# Nanobody variants against an antibiotic biosynthesis monooxygenase

Target, an antibiotic biosynthesis monooxygenase from Actinomycetes: MIAQIVTLQVRPGELDGFTAAIAENAAASVATEDGCLQFDVVATAADDHSFVLYERYTDEAALAAHRATDHFARWTRAVGRYVVDGSKVNTVGTVTVHRG

Starting binder, a 124-residue nanobody (VHH): EVQLLESGGGEVQPGGSLRLSCAASGFTLDDYVMSWYRQAPGKQREWVSTIEINGDTYYAESVKGRFTISRDNAKNTLYLQMSSLRAEDTAVYYCARGGYEFPDFPPGKPYAVWGQGTLVTVKP

Co-folded model of the target and the binder:
């Protein structure tokens, strides 16, 4: 089981567009991908333009399948439009402890 | 008509290098998520590498640091540069076209188009 943790900042005035785009990607990921176990979108408490995505996948192949979907391709385009250039950082790791 | 044609496979000594090519026709390659997969005899097809529309690249742990995915938009061609090859890398290698901004395959299903494959043999 692996997790992807994404940190990013949203451009001024683009929160509504960003929120719609990530909600679509999150909903489609959980609903249609057999290997997407969880997709949380977290607004940080100190800055309403800073977000953390927490994503869990069954394995490496499941994350690769996620990145090959149409809803991920639409999300990738939305990143270019709504997210501050260079602010999106992805961290991938193995989940060693899970309590859900 | 949408087609993918792999080439560049062959026999190589352990520790050797090969570059695989995947010529795309009927579509613009950098509008799509592109991937390499491989299948060893008697095994399931396994994911190797992906290049996203924005150019971000991802690798399976088994090939990370040894393989590099790239594309040449002028030639409409996907590449896999393989180095430090091992016997475990022996397989038929396939390129695959994945997601696009507008759906052209069922939602949540990866890969609508596959190539025919090219054989890579790493000698014992």
């Amino acid at each position: 089981m692996i997790a992807q943790i994404v940190t990013l900042q949203v451009r001024p005035g683009e929160l509504d567009g960003f929120t719609a785009a990530i909600a679509e990607n999150a909903a489609a990921s959980v609903a249609t991908e057999d290997g997407c176990l969880q997709f949380d979108v977290v607004a940080t408490a100190a800055d309403d333009h800073s977000f953390v995505l927490y994503e869990r996948y069954t394995d490496e192949a499941a994350l690769a399948a996620h990145r090959a979907t149409d809803h991920f391709a639409r999300w990738t385009r939305a990143v270019g439009r709504y997210v501050v250039d260079g602010s999106k950082v992805n961290t991938v790791g193995t989940v060693t402890v899970h309590r859900g | 008509e949408v087609q993918l044609l792999e080439s560049g496979g062959g026999e190589v000594q352990p520790g050797g290098s090969l570059r695989l090519s995947c010529a795309a026709s009927g579509f613009t390659l950098d509008d799509y998520v592109m991937s390499w997969y491989r299948q060893a005899p008697g095994k399931q097809r396994e994911w190797v590498s992906t290049i996203e529309i924005n150019g971000d690249t991802y690798y399976a742990e088994s090939v990370k640091g040894r393989f590099t995915i790239s594309r040449d938009n002028a030639k409409n061609t996907l590449y896999l540069q393989m180095s430090s090859l091992r016997a475990e890398d022996t397989a038929v290698y396939y390129c695959a076209r994945g997601g696009y901004e507008f759906p052209d395959f069922p939602p949540g299903k990866p890969y609508a188009v596959w190539g025919q494959g090219t054989l890579v043999t790493v000698k014992p």

The site was a mostly helical stretch of the target from Glu60 to Gly80, together with residues around Ala28 and Thr32, Lys88 in a loop and Asn90 on a strand. Numbering runs sequentially along each chain and follows no antibody scheme.

Nothing was assayed; all structures and effects on binding were predicted by a model. Each design was made from, and compared with, the best so far, called the incumbent. The first incumbent was the starting binder, which had no reliable pose on the target.

Design 1. D31E/N54P/Y100R/P103S changed all three binder CDRs, at positions with no assignable contacts. This set was predicted to underperform the incumbent. The variant could not be placed reliably either, so no contact explained the loss.

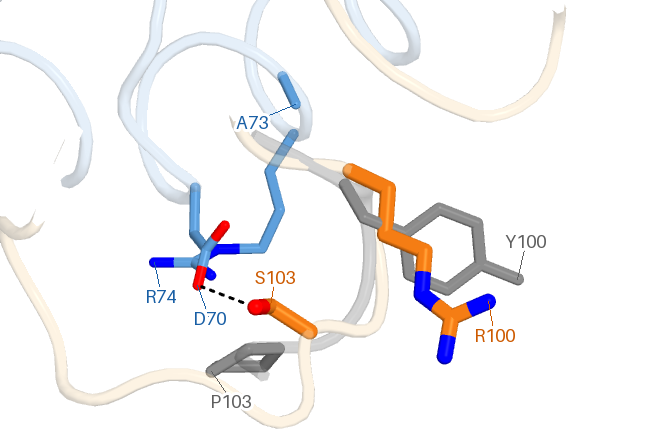
Y100R and P103S near target Asp70, Ala73 and Arg74, with old side chains gray, new ones orange and target residues blue. Only one of the repeated predictions is pictured each time, with dashes for its possible hydrogen bonds; the text counts only contacts that most of the models share.

Design 2. G99N gave an amide side chain to a CDR3 glycine whose contacts were unknown. The mutation was expected to lower affinity for the target. The pose stayed uncertain, though the loop may have needed glycine's small size or backbone freedom.

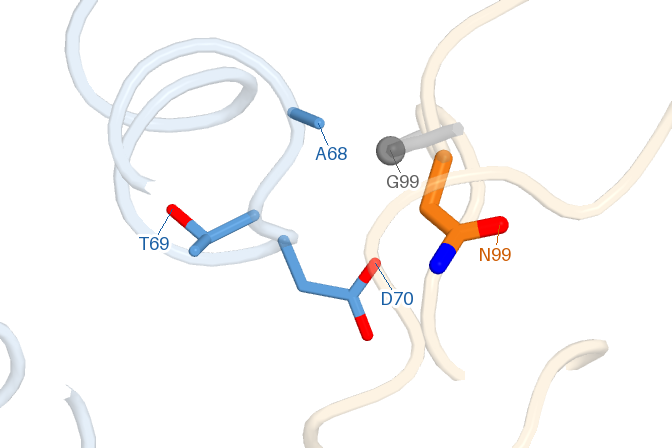
G99N with target Ala68, Thr69 and Asp70.

Design 3. P110Y exchanged a CDR3 proline, also without known partners, for a large aromatic residue. Predicted binding worsened. No dependable pose emerged; one possibility is that proline's rigid ring had helped shape the loop.

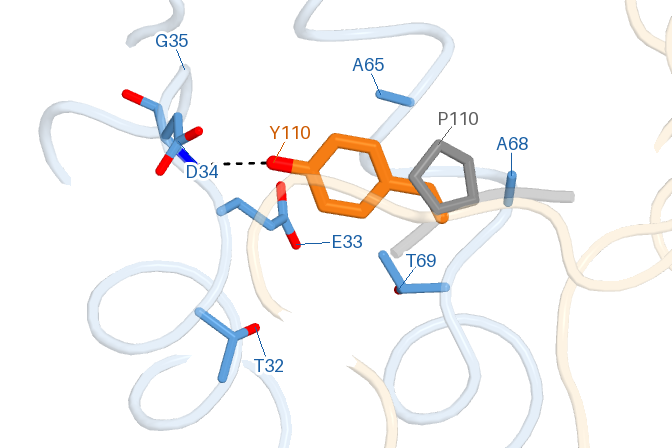
P110Y with target Thr32 to Gly35, Ala65, Ala68 and Thr69.

Design 4. E101A trimmed a CDR3 glutamate with no established contacts to a methyl group. Modelled affinity rose greatly, and this variant became the incumbent. The binder now had a defined pose, with its Ala101 against target Ala73 and Arg77, one helical turn apart. Between the binder's bulky Tyr100 and Phe102, a smaller residue may have let the loop settle onto the helix.

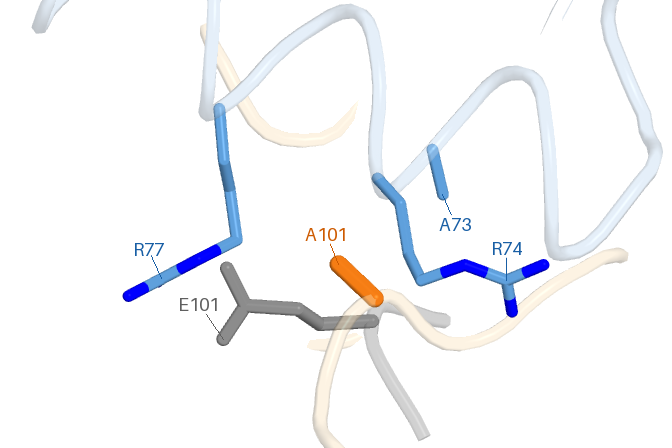
E101A with target Ala73, Arg74 and Arg77.

Design 5. Y58R/G99L replaced CDR2 Tyr58, which lay against target Arg67, and CDR3 Gly99, whose backbone hydrogen-bonded to that of target Ala68. The pair was predicted to fall far short of the incumbent. The pose became unreliable. The new arginine may have repelled Arg67, and leucine may have obstructed the close approach of the backbones, but the effects were not separated.

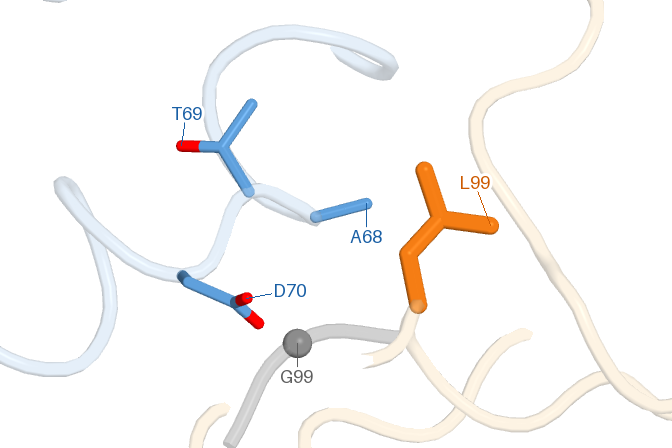
G99L laid onto the earlier design's pose, with target Ala68, Thr69 and Asp70.

Design 6. G98N enlarged a CDR3 glycine that only grazed target Ala68. It was expected to lower affinity sharply. The binder could no longer be placed with confidence, which suggested that this version of the loop accommodated asparagine poorly.

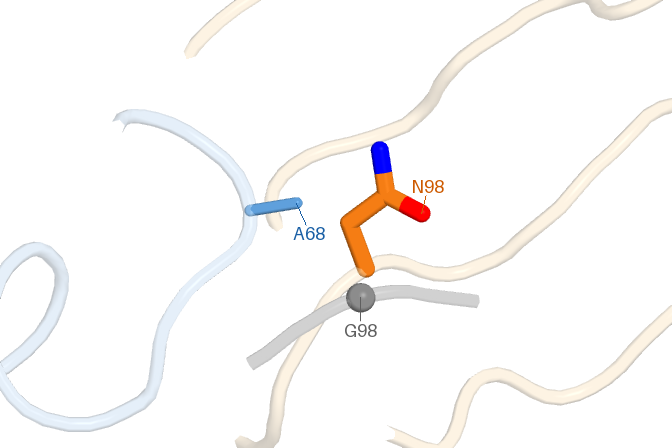
G98N with target Ala68.

Design 7. Y58W/G99R/Y100N/F105P altered CDR2 and CDR3. Binder Tyr58 had rested on target Arg67, Gly99 and Tyr100 had made backbone hydrogen bonds to target Ala68 and Asp70 respectively, and Phe105 had lacked a steady partner. Computed binding worsened greatly. No trustworthy pose remained, so the cause was unclear, although the result agreed with earlier replacements of Gly99.

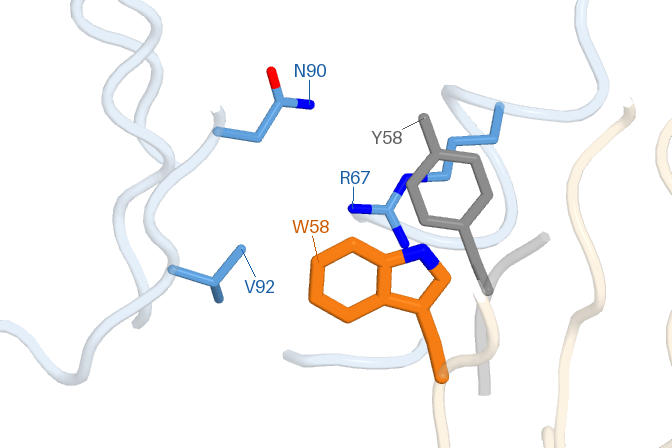
Y58W with target Arg67, Asn90 and Val92.

Design 8. N54F/Y58F/G99D/F102N changed binder residues that had contacted target Thr76, Arg67, Ala68 and Arg77, in that order. Predicted affinity fell far below the incumbent's. The pose was again undefined. Losing Gly99 was a plausible contributor, but the result could not show whether even the conservative Y58F was tolerable alone.

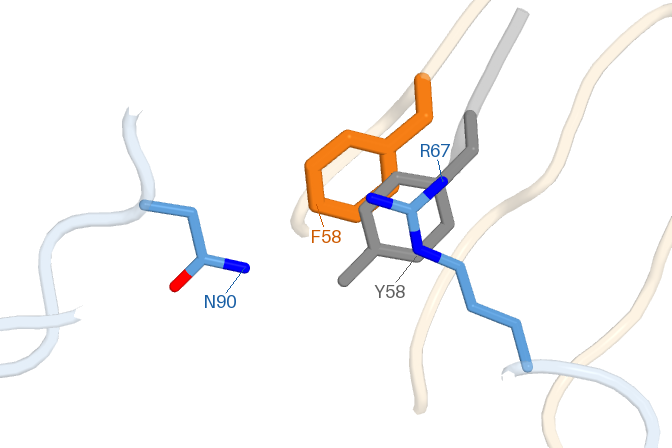
Y58F with target Arg67 and Asn90.

Design 9. Y58K/A101S replaced the binder's ring beside target Arg67 and added a hydroxyl to its methyl against target Ala73 and Arg77. The set underperformed the incumbent by a wide computed margin. New contacts could not be assigned. Placing a positive charge near Arg67, as in design 5, may have been costly, though the serine could also have contributed.

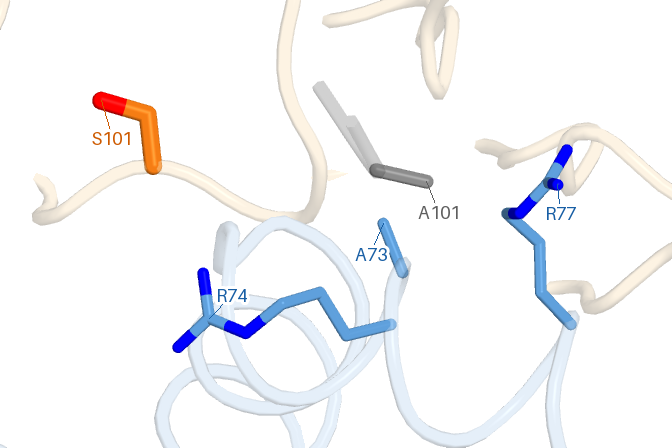
A101S laid onto the earlier design's pose, with target Ala73, Arg74 and Arg77.

Design 10. Y100S/A101E shrank binder Tyr100, whose backbone bonded to target Asp70, and restored glutamate where Ala101 had met target Ala73 and Arg77. The pair was expected to raise affinity and was carried forward. Ser100 kept the backbone bond, and Glu101 lay along Arg77 and formed a salt bridge with it, while binder Phe102 lost its contact with that arginine. The new incumbent differed from the start only by Y100S, so the earlier trouble with glutamate probably depended on the neighboring tyrosine.

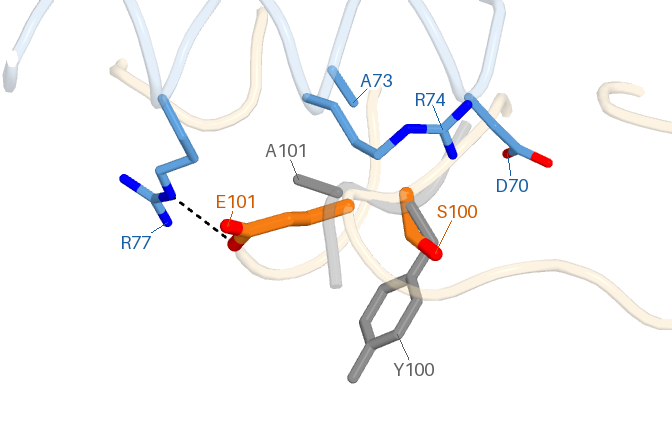
Y100S and A101E with target Asp70, Ala73, Arg74 and Arg77.

Design 11. G98N/E101A/F102G/F105R reworked CDR3. Binder Gly98 had brushed target Ala68, Glu101 had paired with target Arg77, and neither phenylalanine had held a steady contact. Predicted binding improved, making this the incumbent. Asn98 packed against Ala68 and Ala101 against Arg77. Arg105 lay against target Asp70 in a salt bridge, and both Gly102 and Arg105 made backbone hydrogen bonds to target Arg74. Elsewhere, binder Asp31 took over the salt bridge to Arg77, and Val33 shifted from target Ala68 to Phe72 and Ala73. Binder Glu52 and Ile53 left target Arg67 and Thr76, respectively. Charge pairing and a more flexible loop may both have helped, but no mutation could be credited alone. The contrast with design 6 suggested that the effect of Asn98 depended on the surrounding loop.

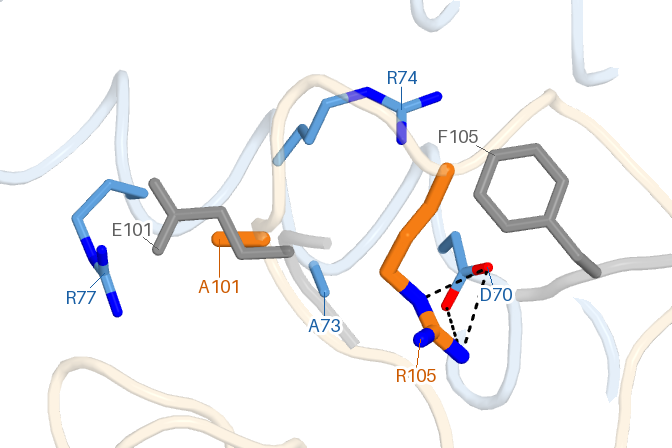
E101A and F105R with target Asp70, Ala73, Arg74 and Arg77.

Design 12. V33L/N54D/D56N/S100G spanned the three CDRs. Binder Val33 had touched target Phe72 and Ala73, Asn54 had hydrogen-bonded to the target backbone at Thr76, Asp56 had formed a salt bridge with target Lys88, and the Ser100 backbone had bonded to target Asp70. Modelled affinity fell steeply. Leu33 additionally reached target Ala68 and Gly100 kept the backbone bond, but Asp54 and Asn56 only skimmed their partners. Binder Gly102 and Tyr111 also lost backbone bonds. The polar losses probably outweighed the added contacts, including those at binder Gly99 and Ala101: a charged aspartate side chain cannot donate a hydrogen bond, and asparagine cannot form a salt bridge.

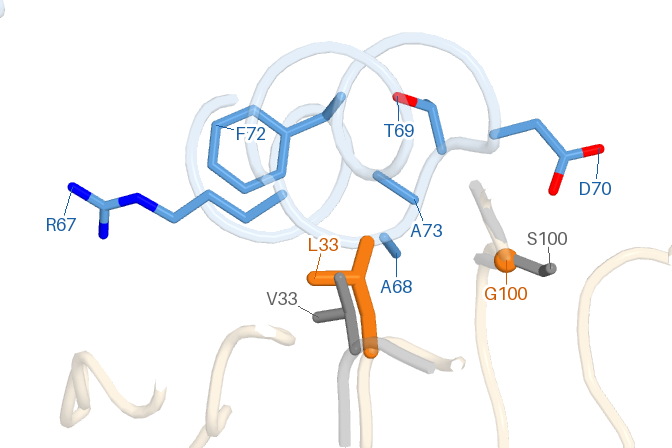
V33L and S100G with target Arg67 to Asp70, Phe72 and Ala73.

Design 13. Y58E/S100K put charges in place of binder Tyr58, against target Arg67, and Ser100, backbone-bonded to target Asp70. The pair was predicted to underperform the incumbent. Lys100 kept that bond, while Glu58 hydrogen-bonded to target Asn90 instead of pairing with Arg67. Binder Trp47 and Thr50 moved onto Arg67 and Glu52 paired with target Lys88, but the Asn54 hydrogen bond and framework contacts with target Glu60 disappeared. Removing the ring may have shifted this side of the interface unfavorably.

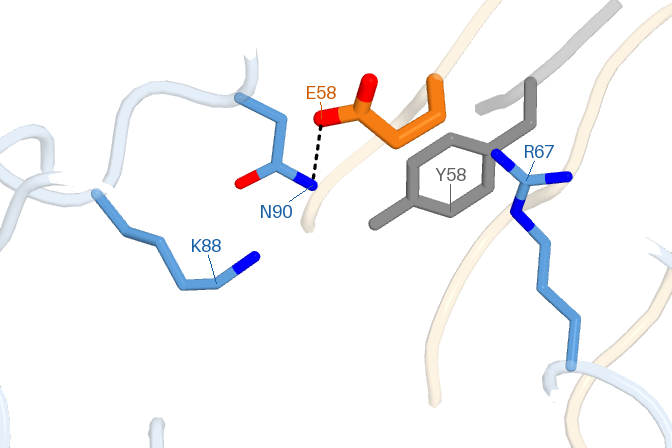
Y58E with target Arg67, Lys88 and Asn90.

Design 14. E52L substituted leucine for the CDR2 glutamate lying against target Phe72 and Thr76. It was expected to lower affinity greatly. No reliable pose survived. Although leucine usually suits an aromatic neighbor, this position may have required glutamate's shape or its charge near the target's basic residues.

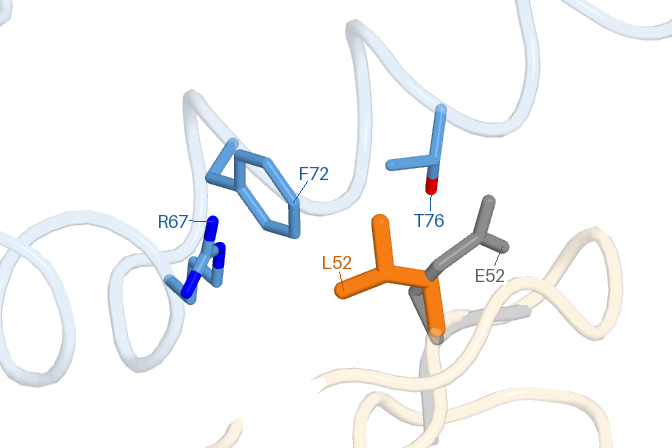
E52L laid onto the earlier design's pose, with target Arg67, Phe72 and Thr76.

Design 15. I53N made a polar residue of the CDR2 isoleucine resting on target Ala73. Computed binding worsened by a large margin. Asn53 hydrogen-bonded to target Thr76 and binder Tyr58 to target Asn90, while binder Gly102 lost its bond to target Arg74. The new bonds apparently did not repay the lost nonpolar packing, perhaps because polar groups must shed water to form them.

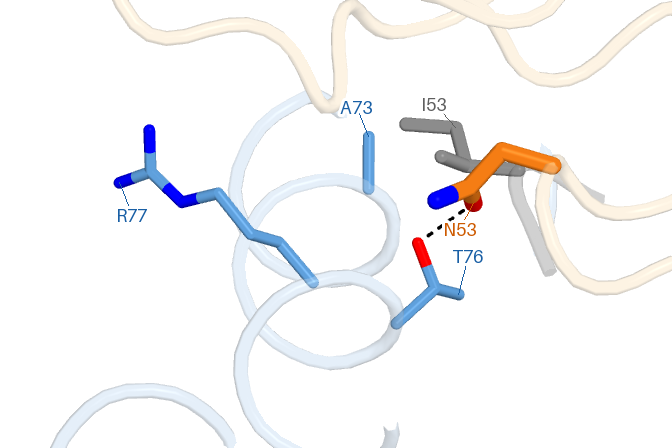
I53N with target Ala73, Thr76 and Arg77.

Design 16. P103Q replaced a CDR3 proline in marginal contact with target Arg74. Predicted affinity stayed about level, and the incumbent was retained. Gln103 lightly touched target Asp70 and Arg74. Binder Gly99 gained a backbone bond to target Ala68, which may have offset the loss of the Gly102 and Arg105 bonds to Arg74 and of Arg105's packing against Asp70.

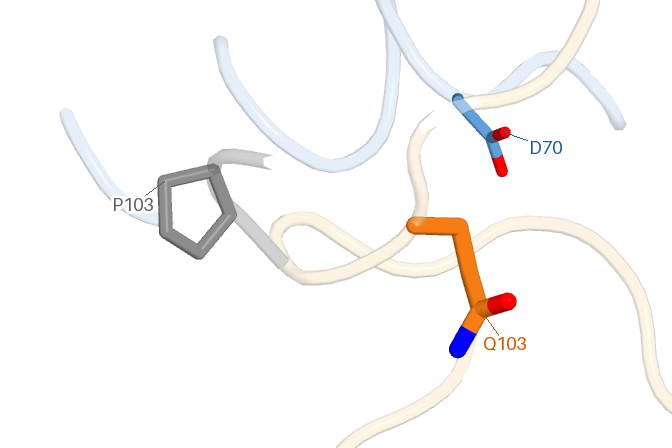
P103Q with target Asp70, the old binder laid onto the new pose.

Design 17. E52S/N98I shortened binder Glu52, which met target Phe72 and Thr76, and put a branched hydrocarbon in place of Asn98, which met target Ala68. The set was predicted to trail the incumbent badly. Its pose was uncertain. The result fitted a preference for Glu52, as in design 14, but the isoleucine's share was unknown.

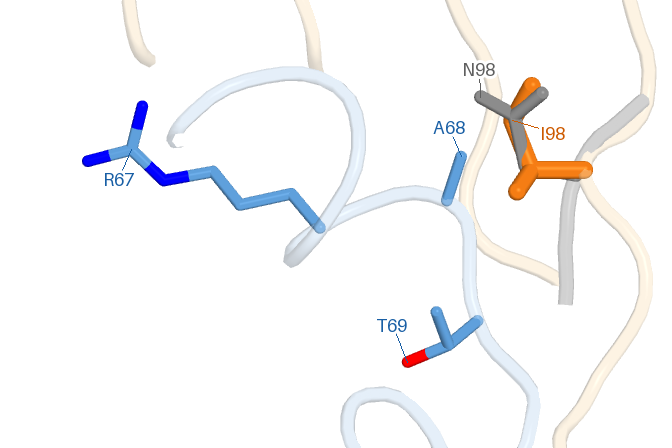
N98I laid onto the earlier design's pose, with target Arg67, Ala68 and Thr69.

Design 18. G108E added an acidic side chain to a CDR3 glycine that grazed target Thr32, Thr69 and His71. It was expected to reduce affinity sharply. Glu108 found no steady partner. Binder Glu52 and Ile53 gained contacts with target Thr76, and Glu52 with Lys88, but binder Asp31 and Ala101 let go of target Arg77, and Asn54 lost its hydrogen bond. Such distant changes suggested that glycine had helped seat the whole binder.

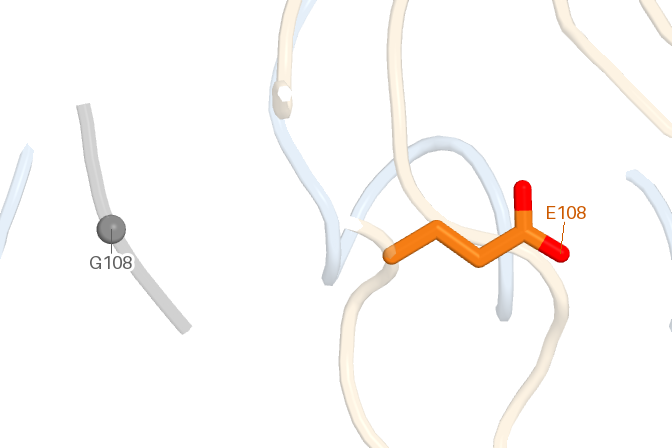
G108E, the old binder laid onto the new pose, with no target residue close enough to draw.

Design 11 was the best overall. It carried G98N/Y100S/E101A/F102G/F105R relative to the start, was predicted to bind far better, and had a confidently modelled interface.

Its sequence: EVQLLESGGGEVQPGGSLRLSCAASGFTLDDYVMSWYRQAPGKQREWVSTIEINGDTYYAESVKGRFTISRDNAKNTLYLQMSSLRAEDTAVYYCARNGSAGPDRPPGKPYAVWGQGTLVTVKP

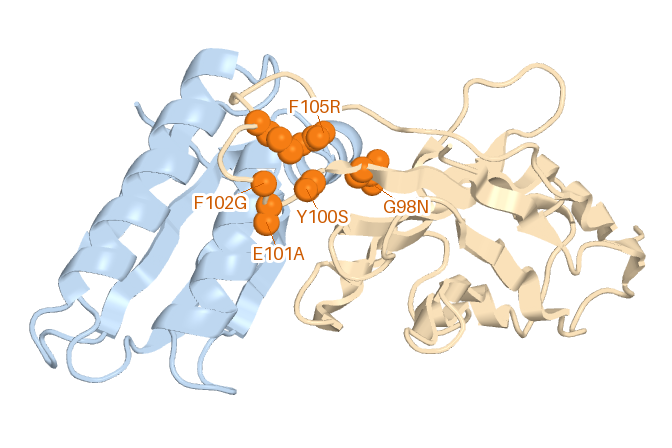
The final complex, with the target pale blue, the binder pale orange and side chains that differ from the start as orange spheres.

The predictions favored a binder whose CDR3 backbone lay close to target Ala68, Asp70 and Arg74, with small residues at binder positions 99 to 102 and glycine at 108. Glu101 also served beside Ser100, and Asn98 was accepted only in the reworked loop. Binder Pro107, Pro110 and Tyr111 extended the contact over target Ala28, Ala65 and Ala68 to Asp70. The best design matched charges, with binder Asp31, Asp56 and Arg105 opposite target Arg77, Lys88 and Asp70. It covered target Phe72 and Ala73 with nonpolar Val33 and Ile53, and reached target Glu60 through framework Trp47 and Glu61.

In CDR2, the predictions also favored glutamate at 52, a hydrogen-bond donor at 54 and tyrosine at 58, though the last two were changed only alongside other mutations. They argued against replacing Gly99, Gly108 or Pro110, combining Tyr100 with Glu101, or trading the packing of Ile53 for a hydrogen bond.